# Nanobody contacts on the helical face of a PABC domain

The site on this PABC domain-containing protein posed a problem of mixed chemistry. Its helices displayed leucine, methionine and valine side chains among lysines and glutamates, so a binder had to cover greasy surface while accommodating the charges beside it. All structures and outcomes here were computed, and every statement about binding is a prediction from a modelled interface, not a measurement.

Target sequence: GRTVGGMVPAPVIEPAVHIKGQEPLTPSMLAAAPLLEQKQLLGERLYPLIQALHPNLAGKITGMLLEIDNSELLHMLESPESLHAKVEEAVAVLQAHQAKETSPKK

Starting nanobody (VHH) sequence: QVQLVESGGGLVQAGGSLRLSCAASGFSIDIYGVHWYRQAPGKEREWVAAISYNGDKTHYADSVKGRFTISRDNAKNTVYLQMNSLKPEDTAVYYCNVIEWPGPSGLVAYWGQGTQVTVSA

Predicted complex (target, then binder):
């Protein structure tokens, strides 16, 4: 068809396969998945947001925040203020942890 | 070398108690949440309990709520699972794990070797 020529040659059905799975998460989508998959889904969405704030610590921070319960994590995905607060909390803990890991042993 | 080692399992009569330990070596546990899972023969691994990195959030599966208590002692680099009022249905190998996000797209879980808990009627 010619309708595809005007809007995007990639029909909605076909492009849906090409789009990365970054659709908004819902509590029901998470409840349908095993726990580790729930964390994978949340982490995939949290990581780029955290990376924008702290590029070199993003992996560690993401891992730390994934232990927060799912309802709070979903709220953080939609609330930059909530996310920033939790990220800064985690940064302080991580920096103390890293200082401890590099301290010379007496 | 990064390692998680579960201990404290054994044979106990129904109604009894056991305390499991999950000890980390080669890294400090103080930035990681820790989960306990269990797996009975012929069944899929089942989530049991979780504790946040600083200990201020704990979560339990409905089947163990009120009977099990997860706790941590970061100075000893160890997480505990206190199991009270044990039932034969609690018989399983118990595992702890930590979760890490080492790169842009991936979750990695580190598991211990497991400790056997057997509850006799």
């Amino acid at each position: 068809g010619r309708t595809v020529g005007g809007m995007v040659p990639a029909p909605v059905i076909e492009p849906a396969v090409h789009i990365k799975g970054q659709e908004p998460l819902t509590p029901s989508m998470l409840a349908a998945a095993p726990l580790l998959e729930q964390k994978q889904l949340l982490g995939e969405r949290l990581y780029p947001l955290i990376q924008a704030l702290h590029p070199n610590l993003a992996g560690k921070i993401t891992g730390m925040l994934l232990e927060i319960d799912n309802s709070e994590l979903l709220h953080m995905l939609e609330s930059p203020e909530s996310l920033h607060a939790k990220v800064e909390e985690a940064v302080a803990v991580l920096q103390a942890h890293q200082a401890k890991e590099t301290s010379p042993k007496k | 070398q990064v390692q998680l080692v579960e201990s404290g399992g054994g044979l106990v009569q129904a109604g009894g108690s056991l305390r499991l330990s999950c000890a980390a070596s080669g890294f400090s546990i103080d930035i990681y949440g820790v989960h306990w899972y269990r797996q009975a023969p012929g069944k899929e691994r089942e989530w049991v309990a979780a504790i946040s990195y600083n200990g201020d959030k704990t979560h339990y599966a409905d089947s163990v709520k009120g009977r099990f208590t997860i706790s941590r002692d970061n100075a000893k680099n160890t997480v505990y699972l206190q199991m009270n009022s044990l039932k034969p249905e609690d018989t399983a190998v118990y595992y702890c794990n930590v979760i890490e996000w080492p790169g842009p797209s991936g979750l990695v879980a580190y598991w211990g070797q497991g400790t056997q808990v057997t509850v006799s009627a």

Residues are numbered sequentially along each chain, without an antibody numbering scheme. All mutations were in the nanobody, and each mutant was compared with its parent, the best design up to that point.

## CDR1 and the target's C-terminal helix

The first mutant combined Ser28 to Asn, Ile31 to Ser and Tyr53 to Leu. Ser28 had hydrogen-bonded to the target's Lys100 and Glu101, Ile31 had rested against its Met64, Leu94 and His97, and Tyr53, in CDR2, had covered its Met64 and Val93. The predicted effect was negative, and the mutant could not be placed reliably on the target. Shrinking side chains over a hydrophobic patch may have been costly, but no mutation could be blamed individually.

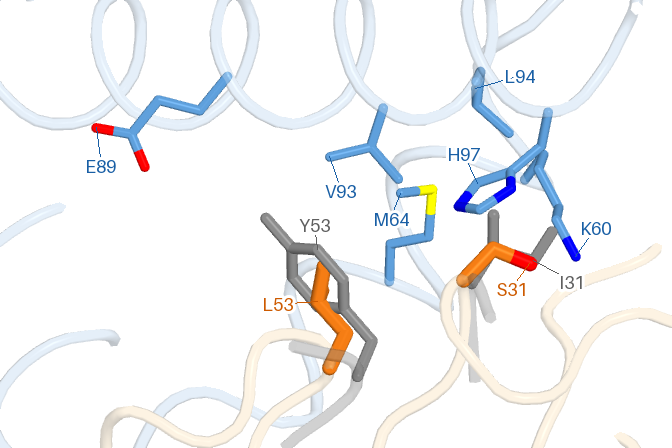
Ile31 to Ser and Tyr53 to Leu, with old side chains in gray, new ones in orange, and target residues including Met64, Val93, Leu94 and His97 in blue. In every panel, a dashed line is a polar contact in that particular model; only those that persist from model to model count as bonds in the text.

Ser28 to Ile, made alone, removed the hydroxyl that had bonded to target Lys100. The modelled interaction got stronger, and this mutant became the parent. Ile28 lay against the target's His97, Lys100 and Glu101, while binder Lys57 gained a salt bridge to target Asp69. Lysine and glutamate carry their charges on hydrocarbon stems, and covering those stems was probably worth more than an exposed hydrogen bond.

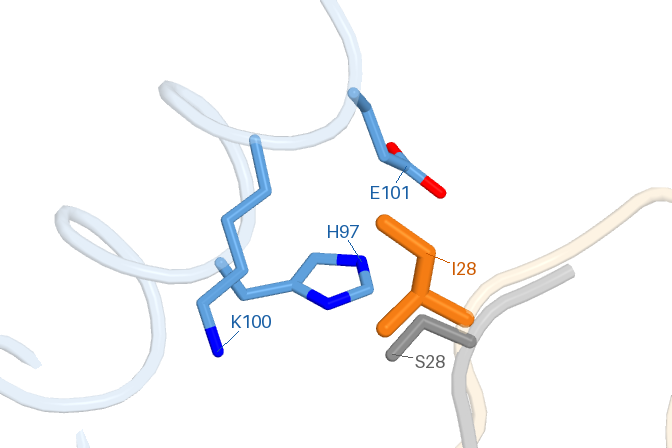
Ser28 to Ile beside target His97, Lys100 and Glu101.

## CDR3 and the central groove

Asp30 to Asn, Trp101 to Leu and Pro104 to Met came together. Asp30 had made a hydrogen bond to target His97 and a salt bridge to target Lys100. Trp101 had filled a groove lined by the target's Gln40, Gly43, Glu44, Tyr47, Gly59, Thr62 and Leu66, with Pro104 leaning on the same Tyr47. The modelled interaction became much weaker, and no dependable binding geometry emerged. A lost charge and an underfilled groove were both plausible causes.

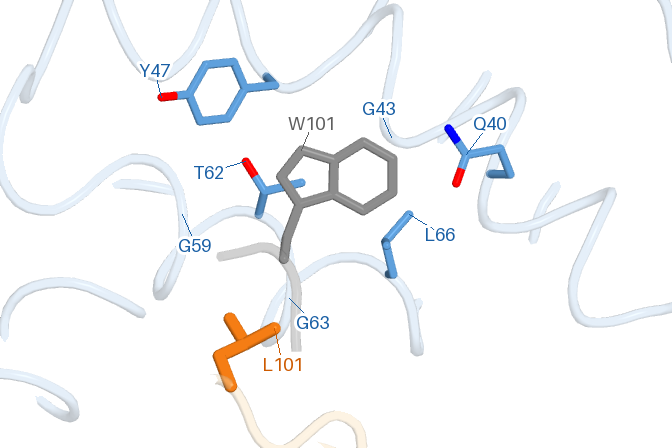
Trp101 to Leu, overlaid on the parent's pose, among target residues including Gly43, Tyr47, Gly59 and Leu66.

Glu100 to Asp shortened the binder side chain that formed a salt bridge with target Lys60. The predicted effect was neutral, and the parent was kept. Aspartate made the same bridge, suggesting that the flexible lysine could reach an acid of either length.

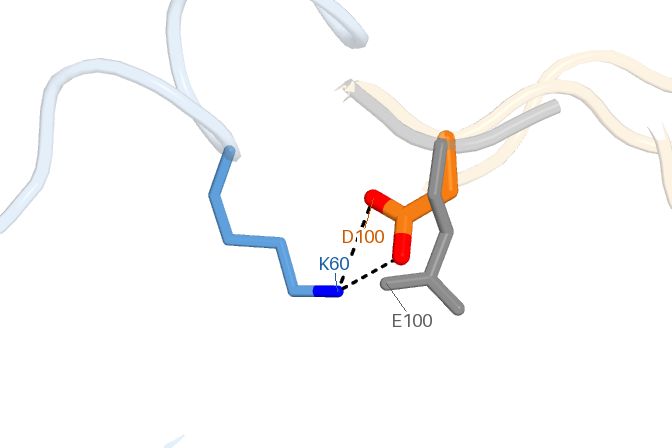
Glu100 to Asp opposite target Lys60.

## The CDR2 rim

Asn54 to Phe put an aromatic ring at a position that had no lasting contact with the target. The predicted effect was positive, and Phe54 was carried forward. The ring only grazed target Ile68 and Glu89, but the nanobody shifted. Its Trp111 reached target Leu36, while its Ile31 left target Leu94 and its Lys57 lost the bridge to target Asp69. These contacts did not clearly explain the gain.

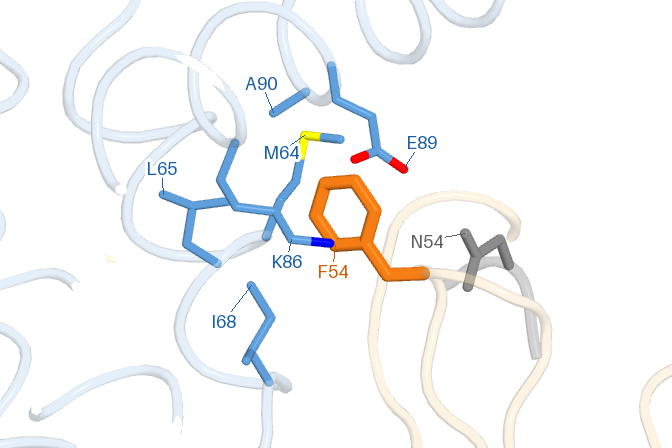
Asn54 to Phe near target residues including Met64, Ile68, Lys86 and Glu89.

## The base of CDR3

Ile99 to Gln placed an amide where a branched hydrocarbon had touched the target's Lys39 and Leu66. This weakened the modelled interaction. Gln99 contacted target Leu36 and hydrogen-bonded to Lys39, but it did not reach Leu66, and binder Trp111 came away from Leu36. The new hydrogen bond apparently did not repay the lost nonpolar contact.

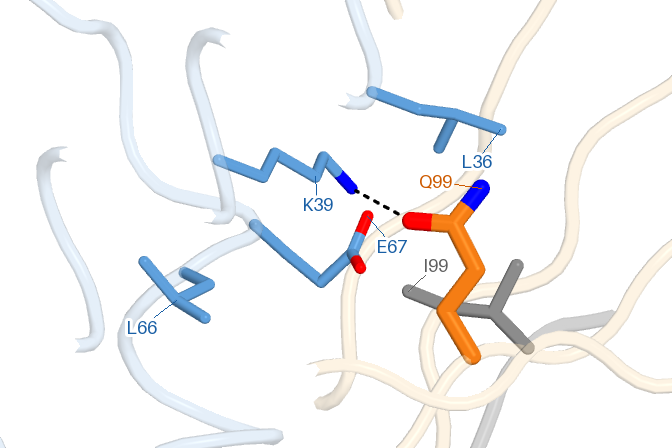
Ile99 to Gln with target Leu36, Lys39, Leu66 and Glu67.

Ile99 to Arg replaced the same isoleucine with a long, positively charged side chain. The predicted effect was negative, so the parent kept Ile99. In a shifted pose, Arg99 rested only on target Leu36, and the binder's Trp47 and Trp111 lost target Leu35 and Leu36, respectively. Reduced hydrophobic contact was again a likely cause, perhaps compounded by placing a positive charge near target Lys39.

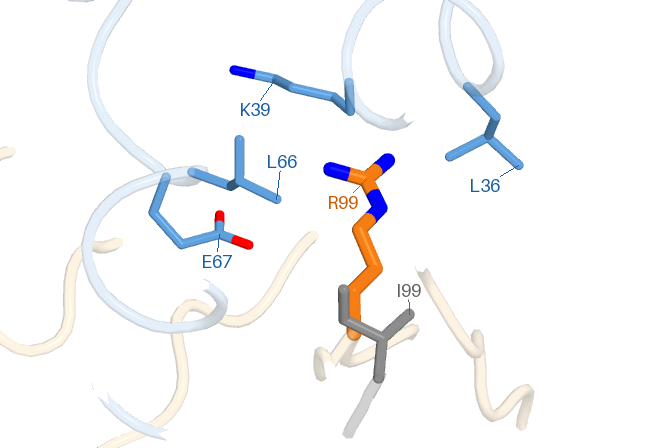
Ile99 to Arg with target Leu36, Lys39, Leu66 and Glu67.

## Across the three loops

Ile31 to Arg, Tyr53 to Gly and Trp101 to Asn altered every CDR at once. In the parent, Ile31 touched target His97, Tyr53 covered target Met64 and Val93, and Trp101 occupied the groove. The predicted effect was strongly negative, leaving no trustworthy model of the complex. Stripping so much nonpolar bulk from the loops probably left little to seat the nanobody.

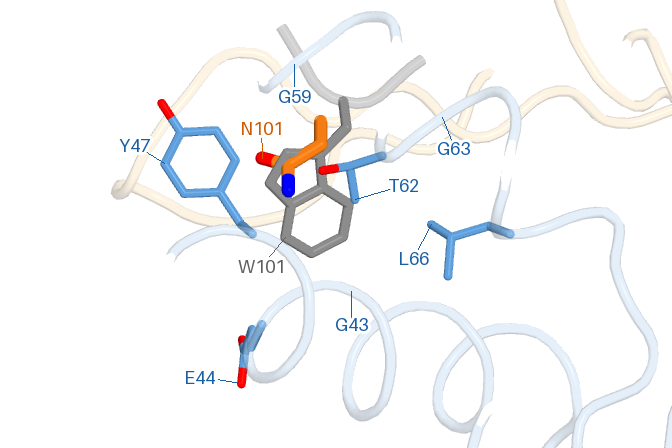
Trp101 to Asn among target residues including Gly43, Glu44, Tyr47 and Thr62.

Another mutant carried Ile28 to Ser, Asp56 to Gly and Ile99 to Asp. Ile28 had lain against target His97 and Glu101, Asp56 had made no persistent contact, and Ile99 had touched target Lys39 and Leu66. A much weaker modelled interaction resulted. Ser28 merely brushed its neighbours, and Asp99 formed a salt bridge with Lys39 but sat close to the target's negatively charged Glu67. As the pose moved, binder Ser52 met Glu67, while binder Tyr32 and Trp111 lost their holds on target Lys60 and Leu36. Charge repulsion and the removal of both isoleucines could each have contributed.

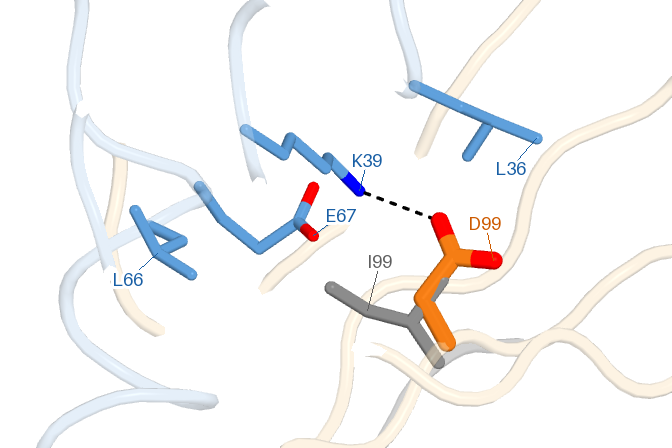
Ile99 to Asp near target Leu36, Lys39, Leu66 and Glu67.

Trp101 to Asp changed only the residue that lay in the groove between the target's Gly43, Tyr47, Gly59 and Leu66. The predicted effect was large and negative, and the binder's placement became uncertain. This single mutation showed how sensitive the position was. Glycines leave hollows on a helix surface that a flat indole ring can fill, whereas a short, charged aspartate would probably leave them empty and be costly to bury.

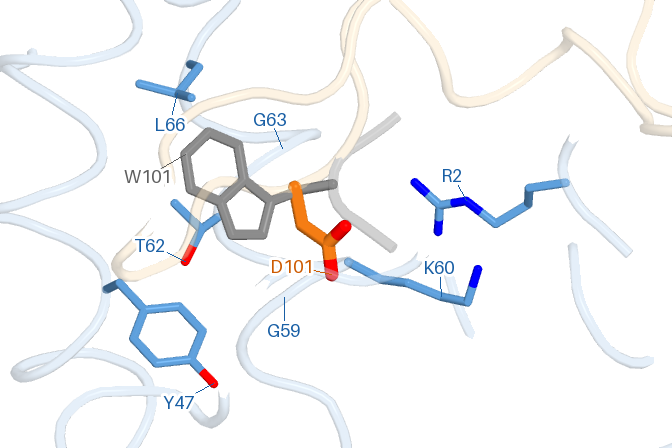
Trp101 to Asp with target residues including Tyr47, Gly59, Lys60 and Leu66.

## CDR1 and CDR2 along the helices

Asp30 to Ser removed the carboxylate that engaged the target's His97 and Lys100. The modelled interaction got weaker. Serine kept only a glancing contact with His97, with neither the hydrogen bond nor the salt bridge. An acid therefore seemed well matched to this spot, where it could accept a bond from the histidine while pairing with the lysine.

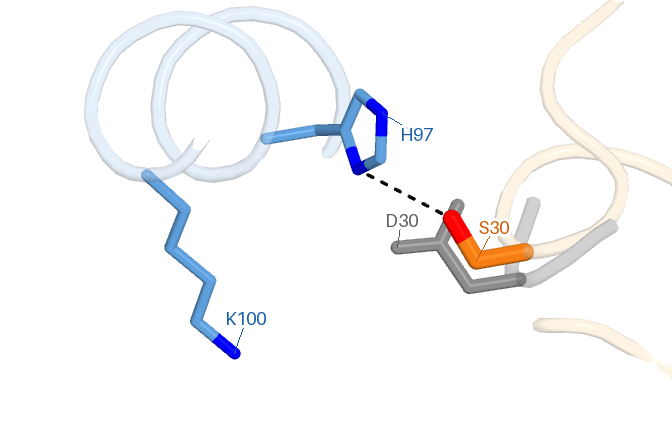
Asp30 to Ser beside target His97 and Lys100.

Ser52 to Thr added a methyl group to a residue with no stable target contact. Predicted binding stayed about the same, and the mutation was not retained. Thr52 touched target Glu67, and a change of pose brought binder Ile31 onto target Val93. Binder Tyr32 exchanged its hydrogen bond to target Lys60 for contact with Gly63 and Met64, so gains and losses may have cancelled.

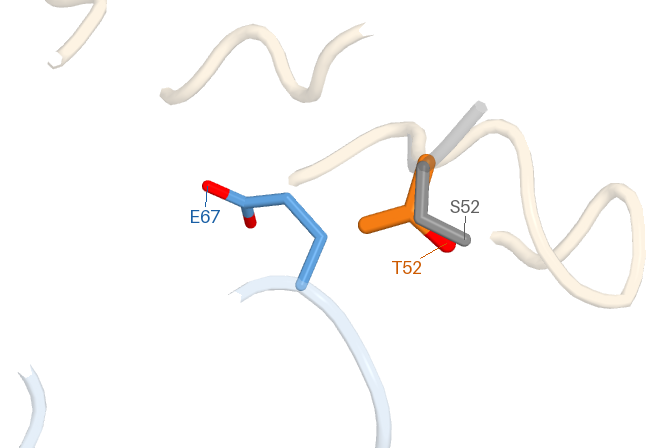
Ser52 to Thr next to target Glu67.

Ile31 to Gly, Gly33 to Gln and Tyr53 to Ile were introduced together. Ile31 had contacted target His97, Gly33 had just reached target Glu67, and Tyr53 had sat on target Met64 and Val93. The modelled interaction weakened sharply, with no credible bound arrangement. Lost cover over the helices or crowding at position 33 might have been responsible, but their effects could not be separated.

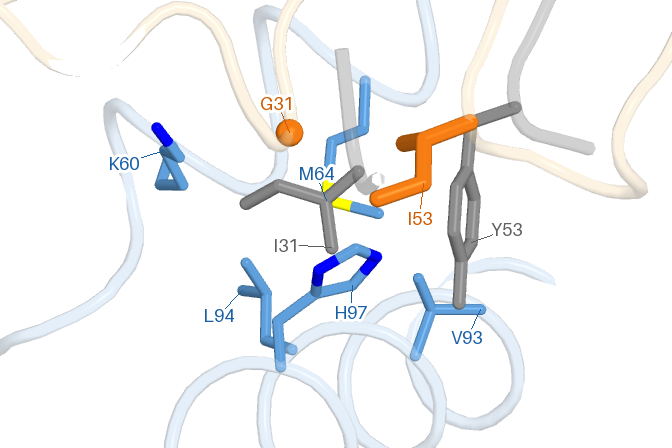
Tyr53 to Ile and Ile31 to Gly near target residues including Met64, Val93 and His97.

Tyr32 to Lys replaced the phenol that hydrogen-bonded to target Lys60. The predicted effect was roughly neutral, and the parent stood. Lys32 found no steady partner, and binder Tyr53 slipped off target Met64. In possible compensation, the binder's Ser52 and Phe54 picked up target Glu67 and Lys86, respectively.

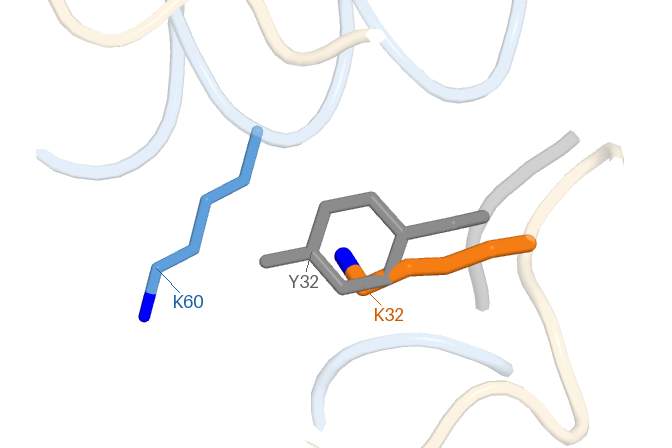
Tyr32 to Lys opposite target Lys60.

Tyr32 to Thr put a small, uncharged residue in place of the same partner of target Lys60. The modelled interaction was essentially unchanged, and Tyr32 stayed. Thr32 did not engage the target consistently. The binder's Ile31, Ser52 and Leu107 gained contact with target Val93, Glu67 and Gln40, while its Asp30 lost the bridge to target Lys100 and its Tyr53 left target Met64. Both substitutions at position 32 suggested that the tyrosine's hydrogen bond was dispensable.

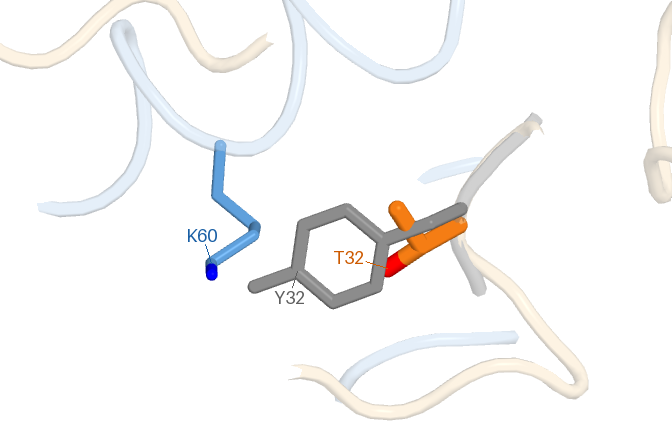
Tyr32 to Thr opposite target Lys60.

## The target's Met64 and Leu36 patches

Tyr53 to Trp, Ile99 to Arg and Ala109 to Ile were combined in one mutant. Tyr53 had covered target Met64 and Val93, Ile99 had touched target Lys39 and Leu66, and Ala109 had skimmed target Leu36. The modelled interaction grew stronger, and all three mutations passed into the new parent.

In a shifted pose, Trp53 spread over the target's Met64, Glu67, Ala90 and Val93 and hydrogen-bonded to the Met64 backbone. Arg99 and Ile109 both pressed against target Leu36. The binder's Ile31 regained target Leu94 and its Lys57 again bridged to target Asp69, although its Trp47, Leu107 and Trp111 lost contact with target Leu35, Lys39 and Leu36, respectively. Because Arg99 alone had been unfavorable, the gain probably came from the broader ring at 53, the larger hydrophobe at 109, or both. Neither was tested alone, and arginine may have behaved differently in their company.

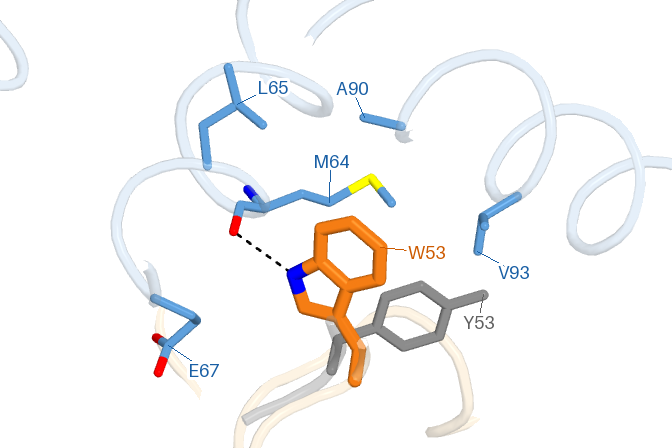
Tyr53 to Trp among target Met64, Leu65, Glu67, Ala90 and Val93.

## Behind the CDR1 contact surface

Ile29 to Leu moved the branch point of a side chain that had no regular contact with the target. The predicted effect was neutral, and the parent was retained. The pose shifted, but Leu29 also stayed clear of the target, which probably explained why so conservative a change mattered little.

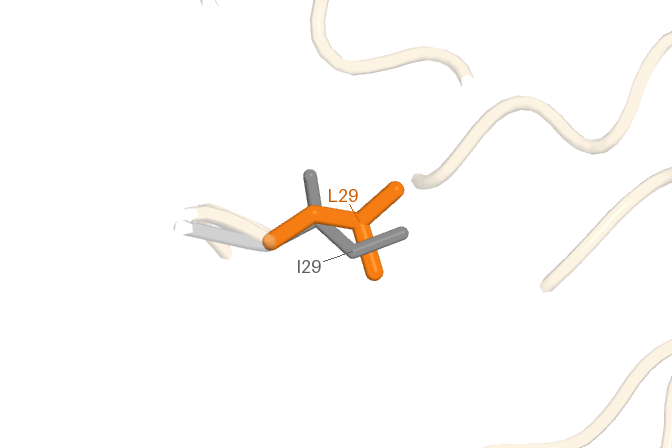
Ile29 to Leu, with the parent overlaid on the mutant's pose and no target residue near enough to draw.

## The interface as a whole

The best design carried Ser28 to Ile, Tyr53 to Trp, Asn54 to Phe, Ile99 to Arg and Ala109 to Ile. Its modelled interaction was much stronger than that of the starting nanobody, and its interface was predicted with confidence.

Final sequence: QVQLVESGGGLVQAGGSLRLSCAASGFIIDIYGVHWYRQAPGKEREWVAAISWFGDKTHYADSVKGRFTISRDNAKNTVYLQMNSLKPEDTAVYYCNVREWPGPSGLVIYWGQGTQVTVSA

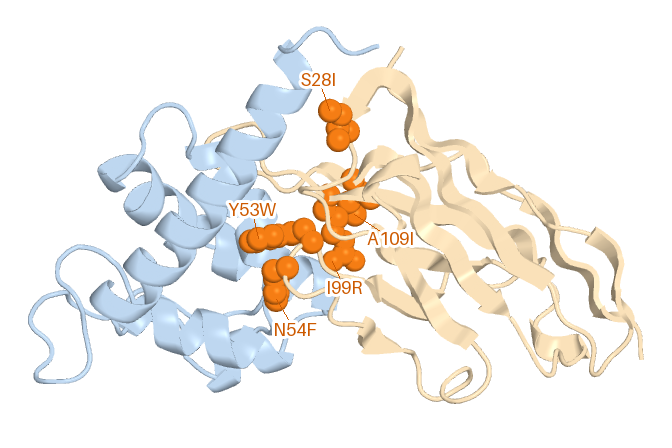
The whole final complex, with the target in pale blue, the binder in pale orange, and side chains that differ from the start as orange spheres.

The predictions favored a binder with tryptophan at 101, filling the target's glycine-lined groove, and a large aromatic at 53 over target Met64 and Val93. Around these they favored nonpolar side chains. Ile28 on the C-terminal helix and Phe54, which finally lay against target Glu67 and Ile68, each helped as single mutations, while the support for Ile31 and Ile109 came only from combined ones. Acids suited binder position 30, facing target His97 and Lys100, and position 100, where either Glu or Asp paired with target Lys60. Positions 29, 32 and 52 tolerated the substitutions tried.

The predictions disfavored a small or charged residue at 101, loss of the acid at 30, and combinations that stripped nonpolar bulk from 31 and 53. Polar or charged replacements for Ile99 were also disfavored, even when they made a new bond to target Lys39, and arginine was carried forward there only alongside Trp53 and Ile109.